Reading a nanobody interface on a DUF1488 protein

The starting design is a 117-residue nanobody set against a DUF1488 domain-containing protein from Symbiopectobacterium. Every structure and binding outcome here is a computational prediction, and none comes from an assay.

Target: MNQAIQFPDREAWSEEDRMIYFPVLIGGFQRECRISAAQLQTRFGGTEADSWLALFREHRWDIEDLFEARVLNEQDDTEGYYSLS

Starting nanobody: QLQLVESGGGLVQAGGSMRLSCAASGSIRVLITGWHRQAPGKQRELVAAILGGGGNYDDSVKGRFTISRDNTKNTVYLQMNSLKVEDTAVYYCARLVSEGGKLFDYWGQGTQVTVSS

The two are predicted to dock like this:
């Protein structure tokens, strides 16, 4: 099997959930990751609530590193998402 | 060292059913378990894979094969129904595991499945 964890350059803000959803490829198979606006603010100190996508994009590499660690060390949640909490 | 043991193969008539098992020894973090098959003179191809709670299937087996996992036994099953002669192959279990912050790919020895008409 492919021995890679990769993050495609795609993300989407959900106003209803107040979360950003983004994919991860694990061995070529896609799973979904999600990070809330509150998590973005707590971890990266955002000052503009209206620009969560911009904050995500600014810190993309740090966010991807956090989620790569989740994939390597923890199971996904019961809904099939990777999350930080 | 991780060891994967496939079992459940053999001879079956077309239209029949068979269940393959892939058991792993040791305590490890498994990200993906996949079943691959190789027919004589052909390249090895992915048949089914399980990650998280969901199964992924090659189009040729959708609706006939079901992959499932028993985490308490560290075992993954492939239930094969409505078998066809073209399903004849050596079936290999493979696992993508996380160990020491790195990914490793482990393969079983293979089990023969023969579907007779």
């Amino acid at each position: 099997m492919n021995q890679a964890i990769q993050f495609p350059d795609r993300e989407a803000w959900s106003e209803e959930d107040r979360m950003i959803y983004f994919p991860v490829l694990i061995g070529g198979f896609q799973r979904e990751c999600r990070i809330s606006a509150a998590q973005l603010q707590t971890r990266f100190g955002g000052t503009e609530a209206d620009s969560w996508l911009a904050l995500f994009r600014e810190h993309r590499w740090d966010i991807e590193d956090l989620f790569e660690a989740r994939v390597l060390n923890e199971q996904d949640d019961t809904e099939g998402y990777y999350s930080l909490s | 060292q991780l060891q994967l043991v496939e079992s459940g193969g053999g001879l079956v008539q077309a239209g029949g059913s068979m269940r393959l098992s892939c058991a792993a020894s040791g305590s490890i973090r498994v990200l993906i378990t996949g079943w691959h098959r190789q027919a004589p003179g052909k390249q090895r191809e992915l048949v089914a894979a399980i990650l998280g709670g969901g199964g992924n299937y090659d189009d040729s087996v959708k609706g006939r094969f079901t992959i499932s996992r028993d985490n308490t036994k560290n075992t993954v099953y492939l239930q094969m129904n409505s078998l066809k002669v073209e399903d004849t192959a050596v079936y290999y279990c493979a696992r993508l595991v996380s160990e020491g912050g790195k990914l490793f790919d482990y393969w079983g020895q293979g089990t023969q499945v023969t579907v007779s008409s």

Numbering runs sequentially along each chain, not by an antibody scheme. The nanobody's CDR2 lies over target strand residues F29 and R31. CDR1 reaches target V71 to Q75, where a helix ends, and also touches M1 and I26. CDR3 covers the target's N-terminus and helical L72. Each mutant is made from the baseline, the best design so far, and compared with it. Mutations are always in the binder.

L51→F + G52→K + G54→D is predicted to stabilize the complex and becomes the baseline. In CDR2, F51 keeps leucine's contacts with target F29 and R31 and extends to I26. The glycines offered little contact, whereas K52 forms a salt bridge with target D76, and D54 pairs with target R31 while resting on F29. Wider hydrophobic cover and matched charges are both plausible contributors.

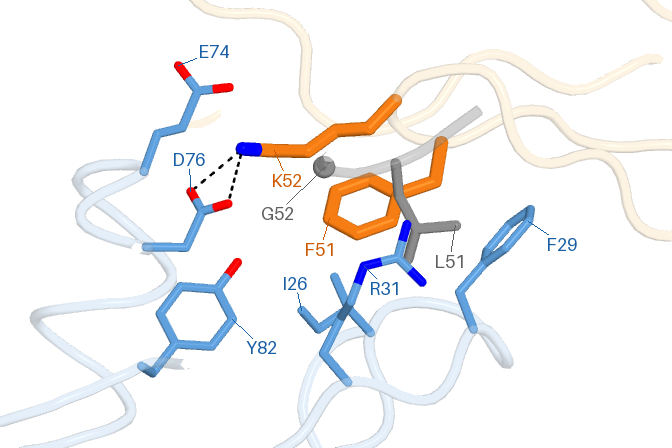
L51→F and G52→K near target I26, F29, R31 and D76, with old side chains gray, new ones orange and target residues blue. Dashes in these pictures mark polar contacts in a single prediction; the description keeps to bonds found in a majority of the models.

I50→L + D54→Y is a far poorer predicted binder. I50 only grazed target F29, but D54 paired with R31, which neutral tyrosine cannot do by charge. The mutant has no reliable placement, so this explanation is an inference.

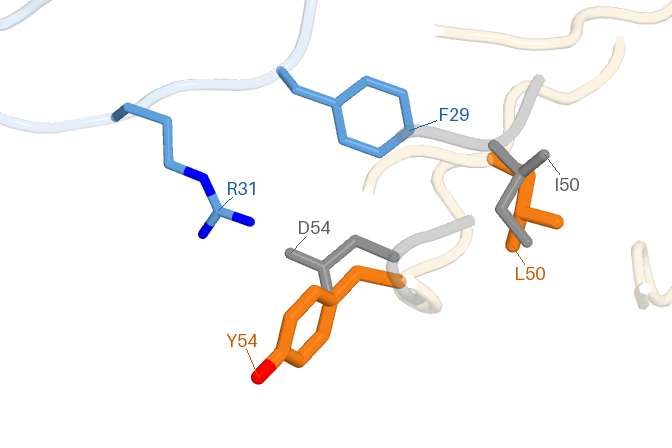
D54→Y and I50→L beside target F29 and R31.

With I50→M + F51→L + D54→W + L96→W, predicted binding falls sharply, and no dependable pose emerges. The ring against target I26 and the charge facing R31 both go, while a bulky tryptophan replaces the CDR3 leucine against A4. Any of these could matter.

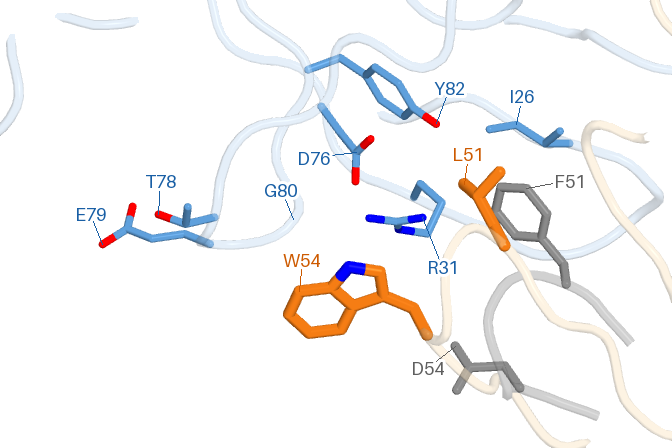
F51→L and D54→W with target I26, R31, D76 and Y82.

L31→Y + D105→Y is predicted to destabilize the complex. L31 in CDR1 lay against target E74, while D105 in CDR3 had no persistent partner in the baseline. The rings may be too large here, but their placement is uncertain.

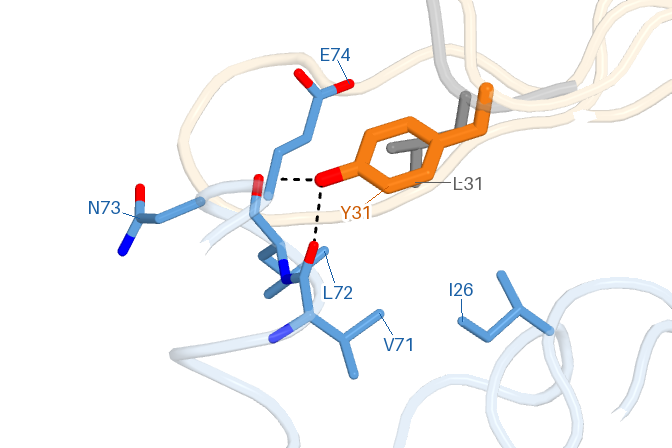
L31→Y near target I26 and V71 to E74.

T33→D + D54→T also gives a poorer predicted binder, with no clear binding geometry. T33 in CDR1 had no lasting contact to lose. Threonine at 54 removes the charge that paired with target R31, a likely cost, though the new aspartate may contribute.

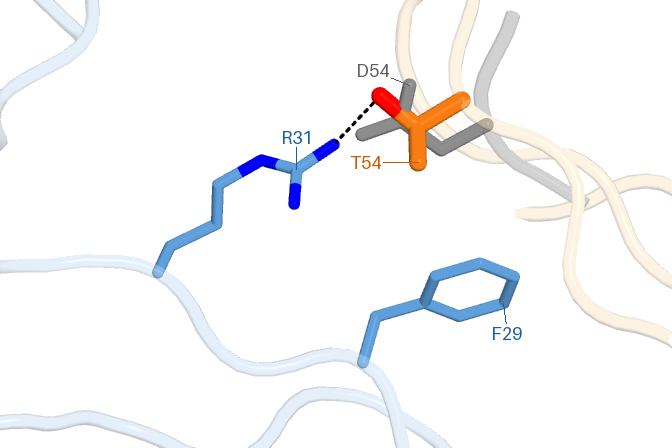
D54→T beside target F29 and R31.

I28→V + G55→T + S98→P + D105→A yields a better predicted binder, and all four mutations carry forward. In CDR3, P98 gives up serine's hydrogen bond to the target L72 backbone but stays against that residue, and A105 now meets target Q3. Framework H36 gains packing and a hydrogen bond with target M1, and binder L96 shifts from A4 to Q3. V28 and T55 make little or no contact. Proline may stiffen the loop while alanine allows a closer fit at the target's N-terminus.

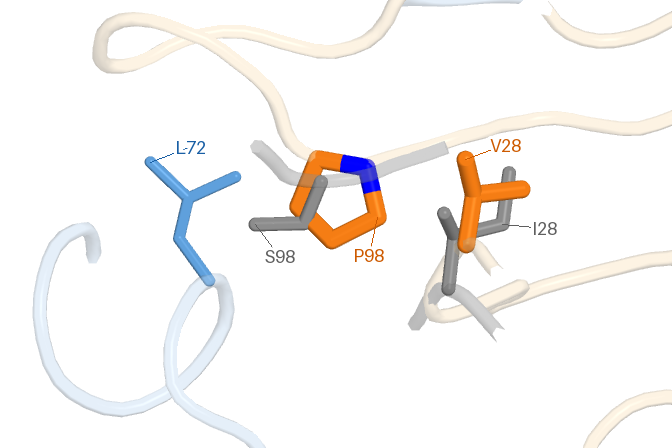
S98→P and I28→V, with target L72.

I32→Y + F51→I + A94→V + L103→H is predicted to destabilize the complex greatly. A94 was marginal, but I32, F51 and L103 together covered a largely hydrophobic target surface including M1, I5, I26, F29 and L72. Changing their shape and polarity probably spoils that fit, though there is no trustworthy pose to show how.

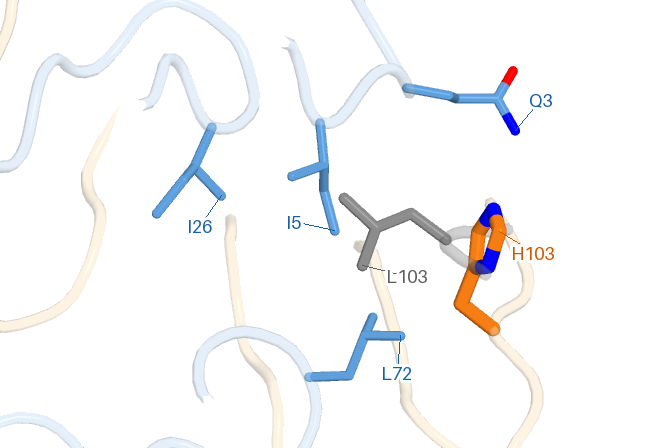
L103→H, laid onto the baseline's pose, with target Q3, I5, I26 and L72.

R29→A + G34→I + K52→H + G101→W makes a much poorer predicted binder. R29 in CDR1 bonded to the target L72 backbone and paired with E74, while K52 paired with D76. Those positive charges are largely lost, and bulk replaces glycines near target M1, E68 and L72. Without a settled pose, the effects cannot be separated.

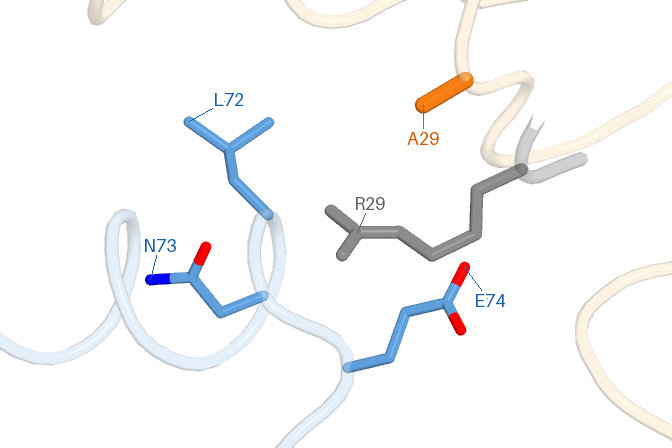
R29→A beside target L72, N73 and E74.

For P98→L + L103→F, the predicted destabilization is large and the docking uncertain. Both original residues touched target L72, and L103 also fitted against Q3 and I5. Larger side chains may crowd this spot even though they remain hydrophobic.

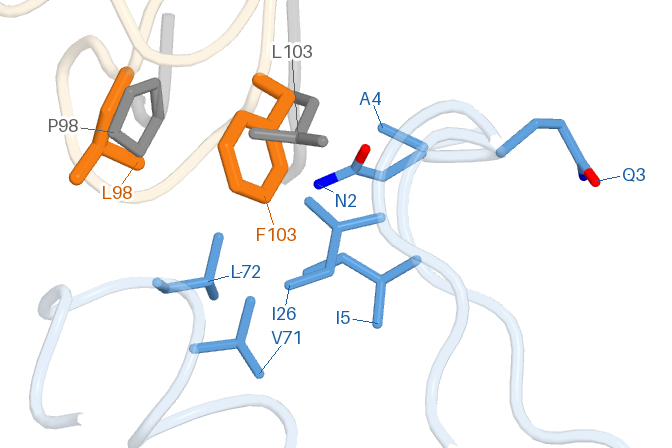
L103→F and P98→L with target Q3, I5, V71 and L72.

L31→I + F51→R + K52→G + D54→S is a far poorer predicted binder and cannot be placed reliably. Alongside a conservative CDR1 swap, it removes the partners of target D76 and R31. It also replaces the ring next to target R31 with a positive charge, which could repel it.

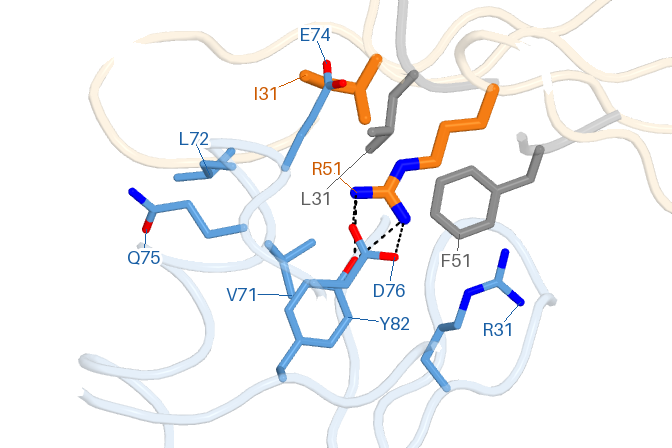
F51→R and L31→I with target R31, E74, D76 and Y82.

N56→Q + K102→G is predicted to stabilize the complex, making it the new baseline. Q56 in CDR2 keeps asparagine's hydrogen bond to the target G28 backbone and its contact with F29. Position 102 in CDR3 still only brushes target L72. Framework W107 gains contact with target M1, while R29 loses its bond to L72. These changes do not clearly explain the gain.

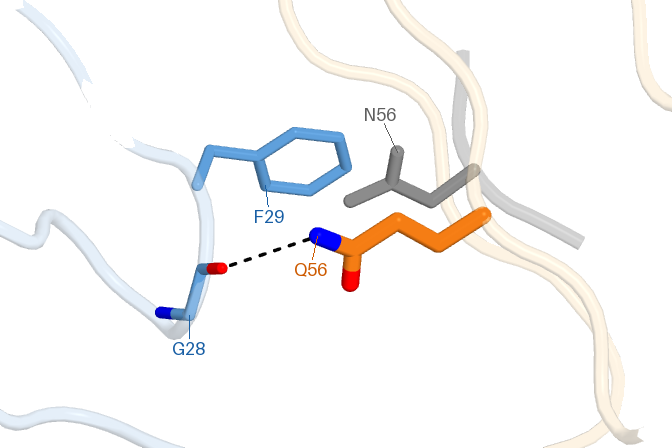
N56→Q beside target G28 and F29.

A poorer predicted binder results from L31→N + F51→Y. N31 hardly reaches target E74, and Y51 stays on F29 and R31 but loses I26 and a backbone hydrogen bond to R31. Binder R29 and V30 find new hydrogen bonds, yet I32, L103 and W107 lose target G27, L72 and M1, respectively. The polar gains apparently do not repay the lost packing.

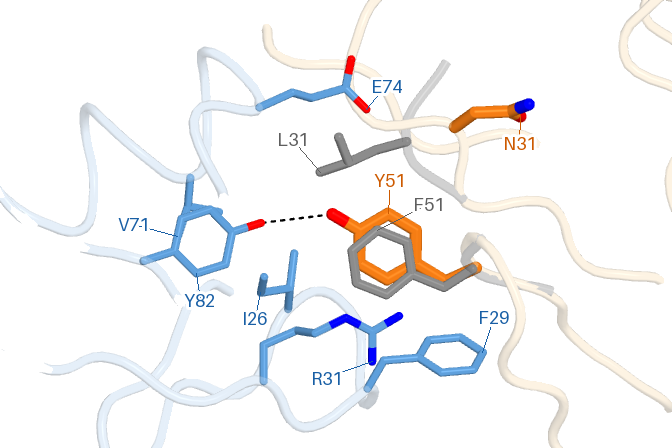
F51→Y and L31→N with target I26, F29, R31 and E74.

T55→W + Q56→W + L103→T + A105→H is predicted to destabilize the complex severely. In CDR2, W55 remains peripheral and W56 retains the bond to target G28. In CDR3, the shorter T103 loses target I5 and L72, and H105 leaves Q3. Binder I32 and H36 also release M1, so a loosened hold on the target's N-terminus is the likely cause.

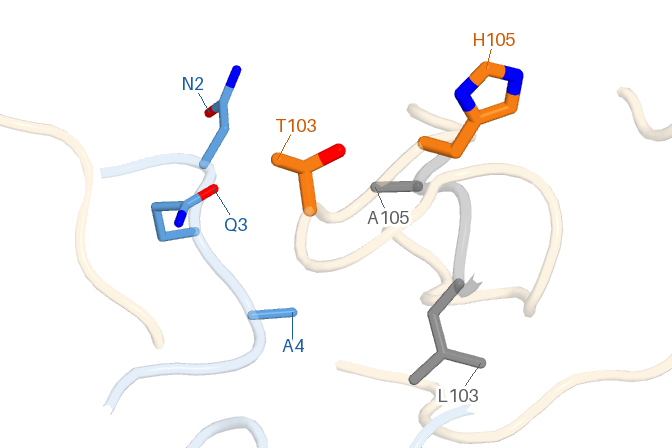
L103→T and A105→H near target N2, Q3 and A4, with the old binder laid onto the new pose.

V30→T + L31→I + T33→S + G53→R is a better predicted binder and takes over as the baseline. I31 lies against target E74 as leucine did, T30 and S33 only skim the target, and R53 has no consistent partner. The clearer change is at binder R29, which engages both the target L72 backbone and E74. Its altered CDR1 neighbours may position it better, but no single mutation can be credited.

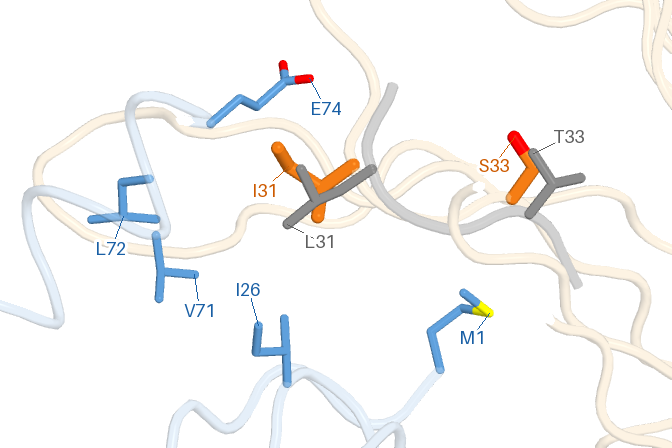
L31→I and T33→S with target M1, I26, L72 and E74.

R29→A + D54→G strongly destabilizes the predicted complex, leaving no convincing pose. Alanine cannot make arginine's bonds to target L72 and E74, and glycine cannot pair with R31. This suggests that at least one of these charged side chains is important.

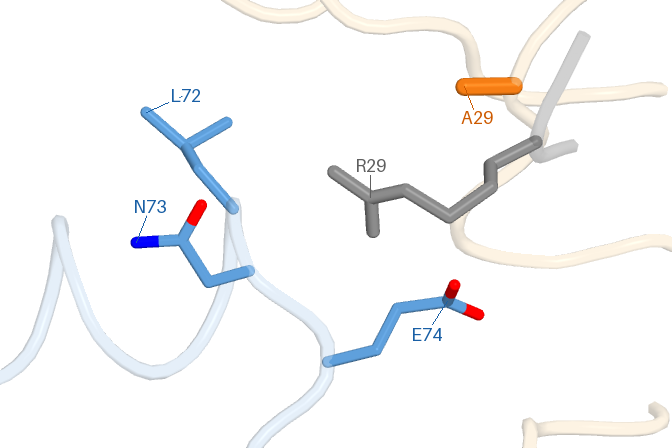
R29→A with target L72, N73 and E74.

F51→K + F104→Y is a much poorer predicted binder. F104 in CDR3 scarcely met target Q3, so suspicion falls on lysine, which removes the aromatic packing and brings a like charge near target R31. The pose is too uncertain to confirm this.

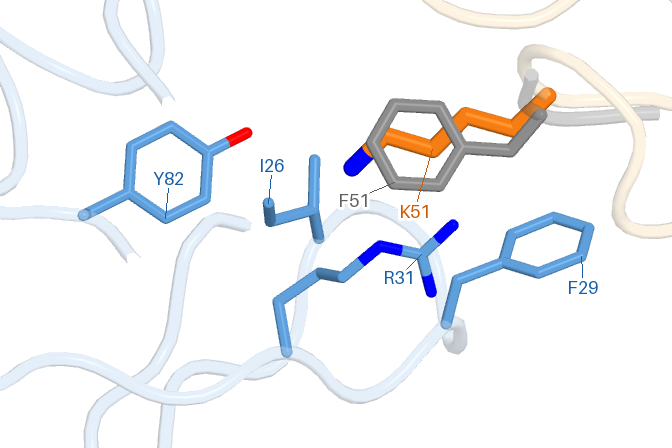
F51→K, laid onto the baseline's pose, with target I26, F29, R31 and Y82.

I32→L + L96→S + G102→S + F104→Y is predicted to destabilize the complex. L32 loses target G27, and the small, polar S96 nearly lets go of M1 and Q3. Positions 102 and 104 stay peripheral. Binder L103 loses its backbone bond to Q3 and W107 leaves M1, again pointing to poorer cover of the target's N-terminus.

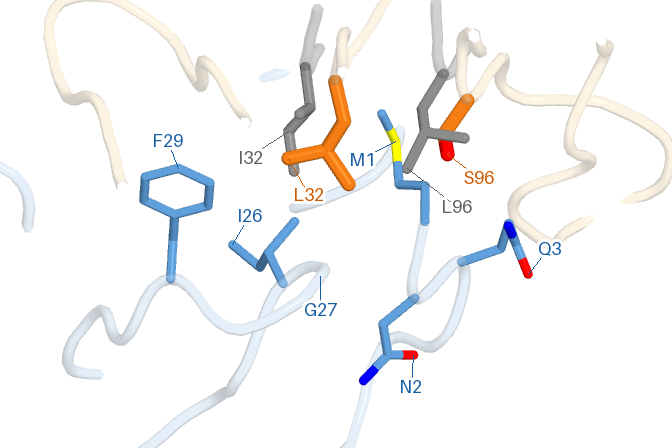
I32→L and L96→S with target M1, Q3, I26, G27 and F29.

The best design overall, a far better predicted binder than the start, carries I28→V + V30→T + L31→I + T33→S + L51→F + G52→K + G53→R + G54→D + G55→T + N56→Q + S98→P + K102→G + D105→A.

Final nanobody: QLQLVESGGGLVQAGGSMRLSCAASGSVRTIISGWHRQAPGKQRELVAAIFKRDTQYDDSVKGRFTISRDNTKNTVYLQMNSLKVEDTAVYYCARLVPEGGGLFAYWGQGTQVTVSS

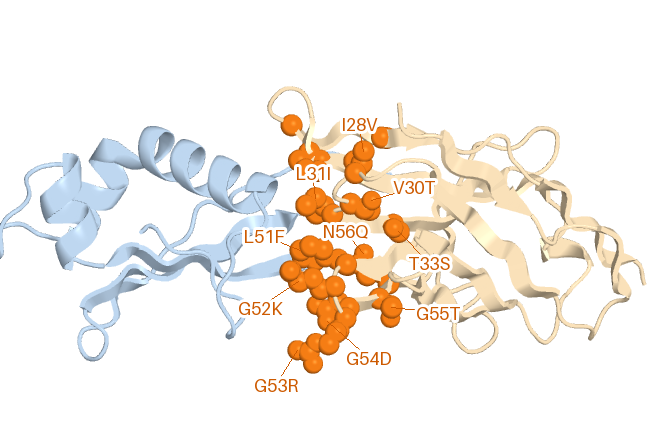
The whole final complex, with the target pale blue, the binder pale orange and side chains that differ from the start as orange spheres.

On this target, the predictions favor hydrophobic packing bordered by matched charges, though the mutations come in groups and each preference is inferred. Binder F51 and I32 cover target I26 and F29, while an amide at 56 lies on F29 beside G28. Leucines at 96 and 103, helped by H36, A105 and W107, enclose the target's N-terminus, and P98 and L103 meet L72. Around this core, the predictions favor positive R29 facing target E74, positive K52 facing D76 and negative D54 facing R31, with an aliphatic residue at binder position 31. They disfavor removing those charges, placing a positive or more polar side chain at 51, and trading the leucines at 96 and 103 for polar or bulky aromatic residues.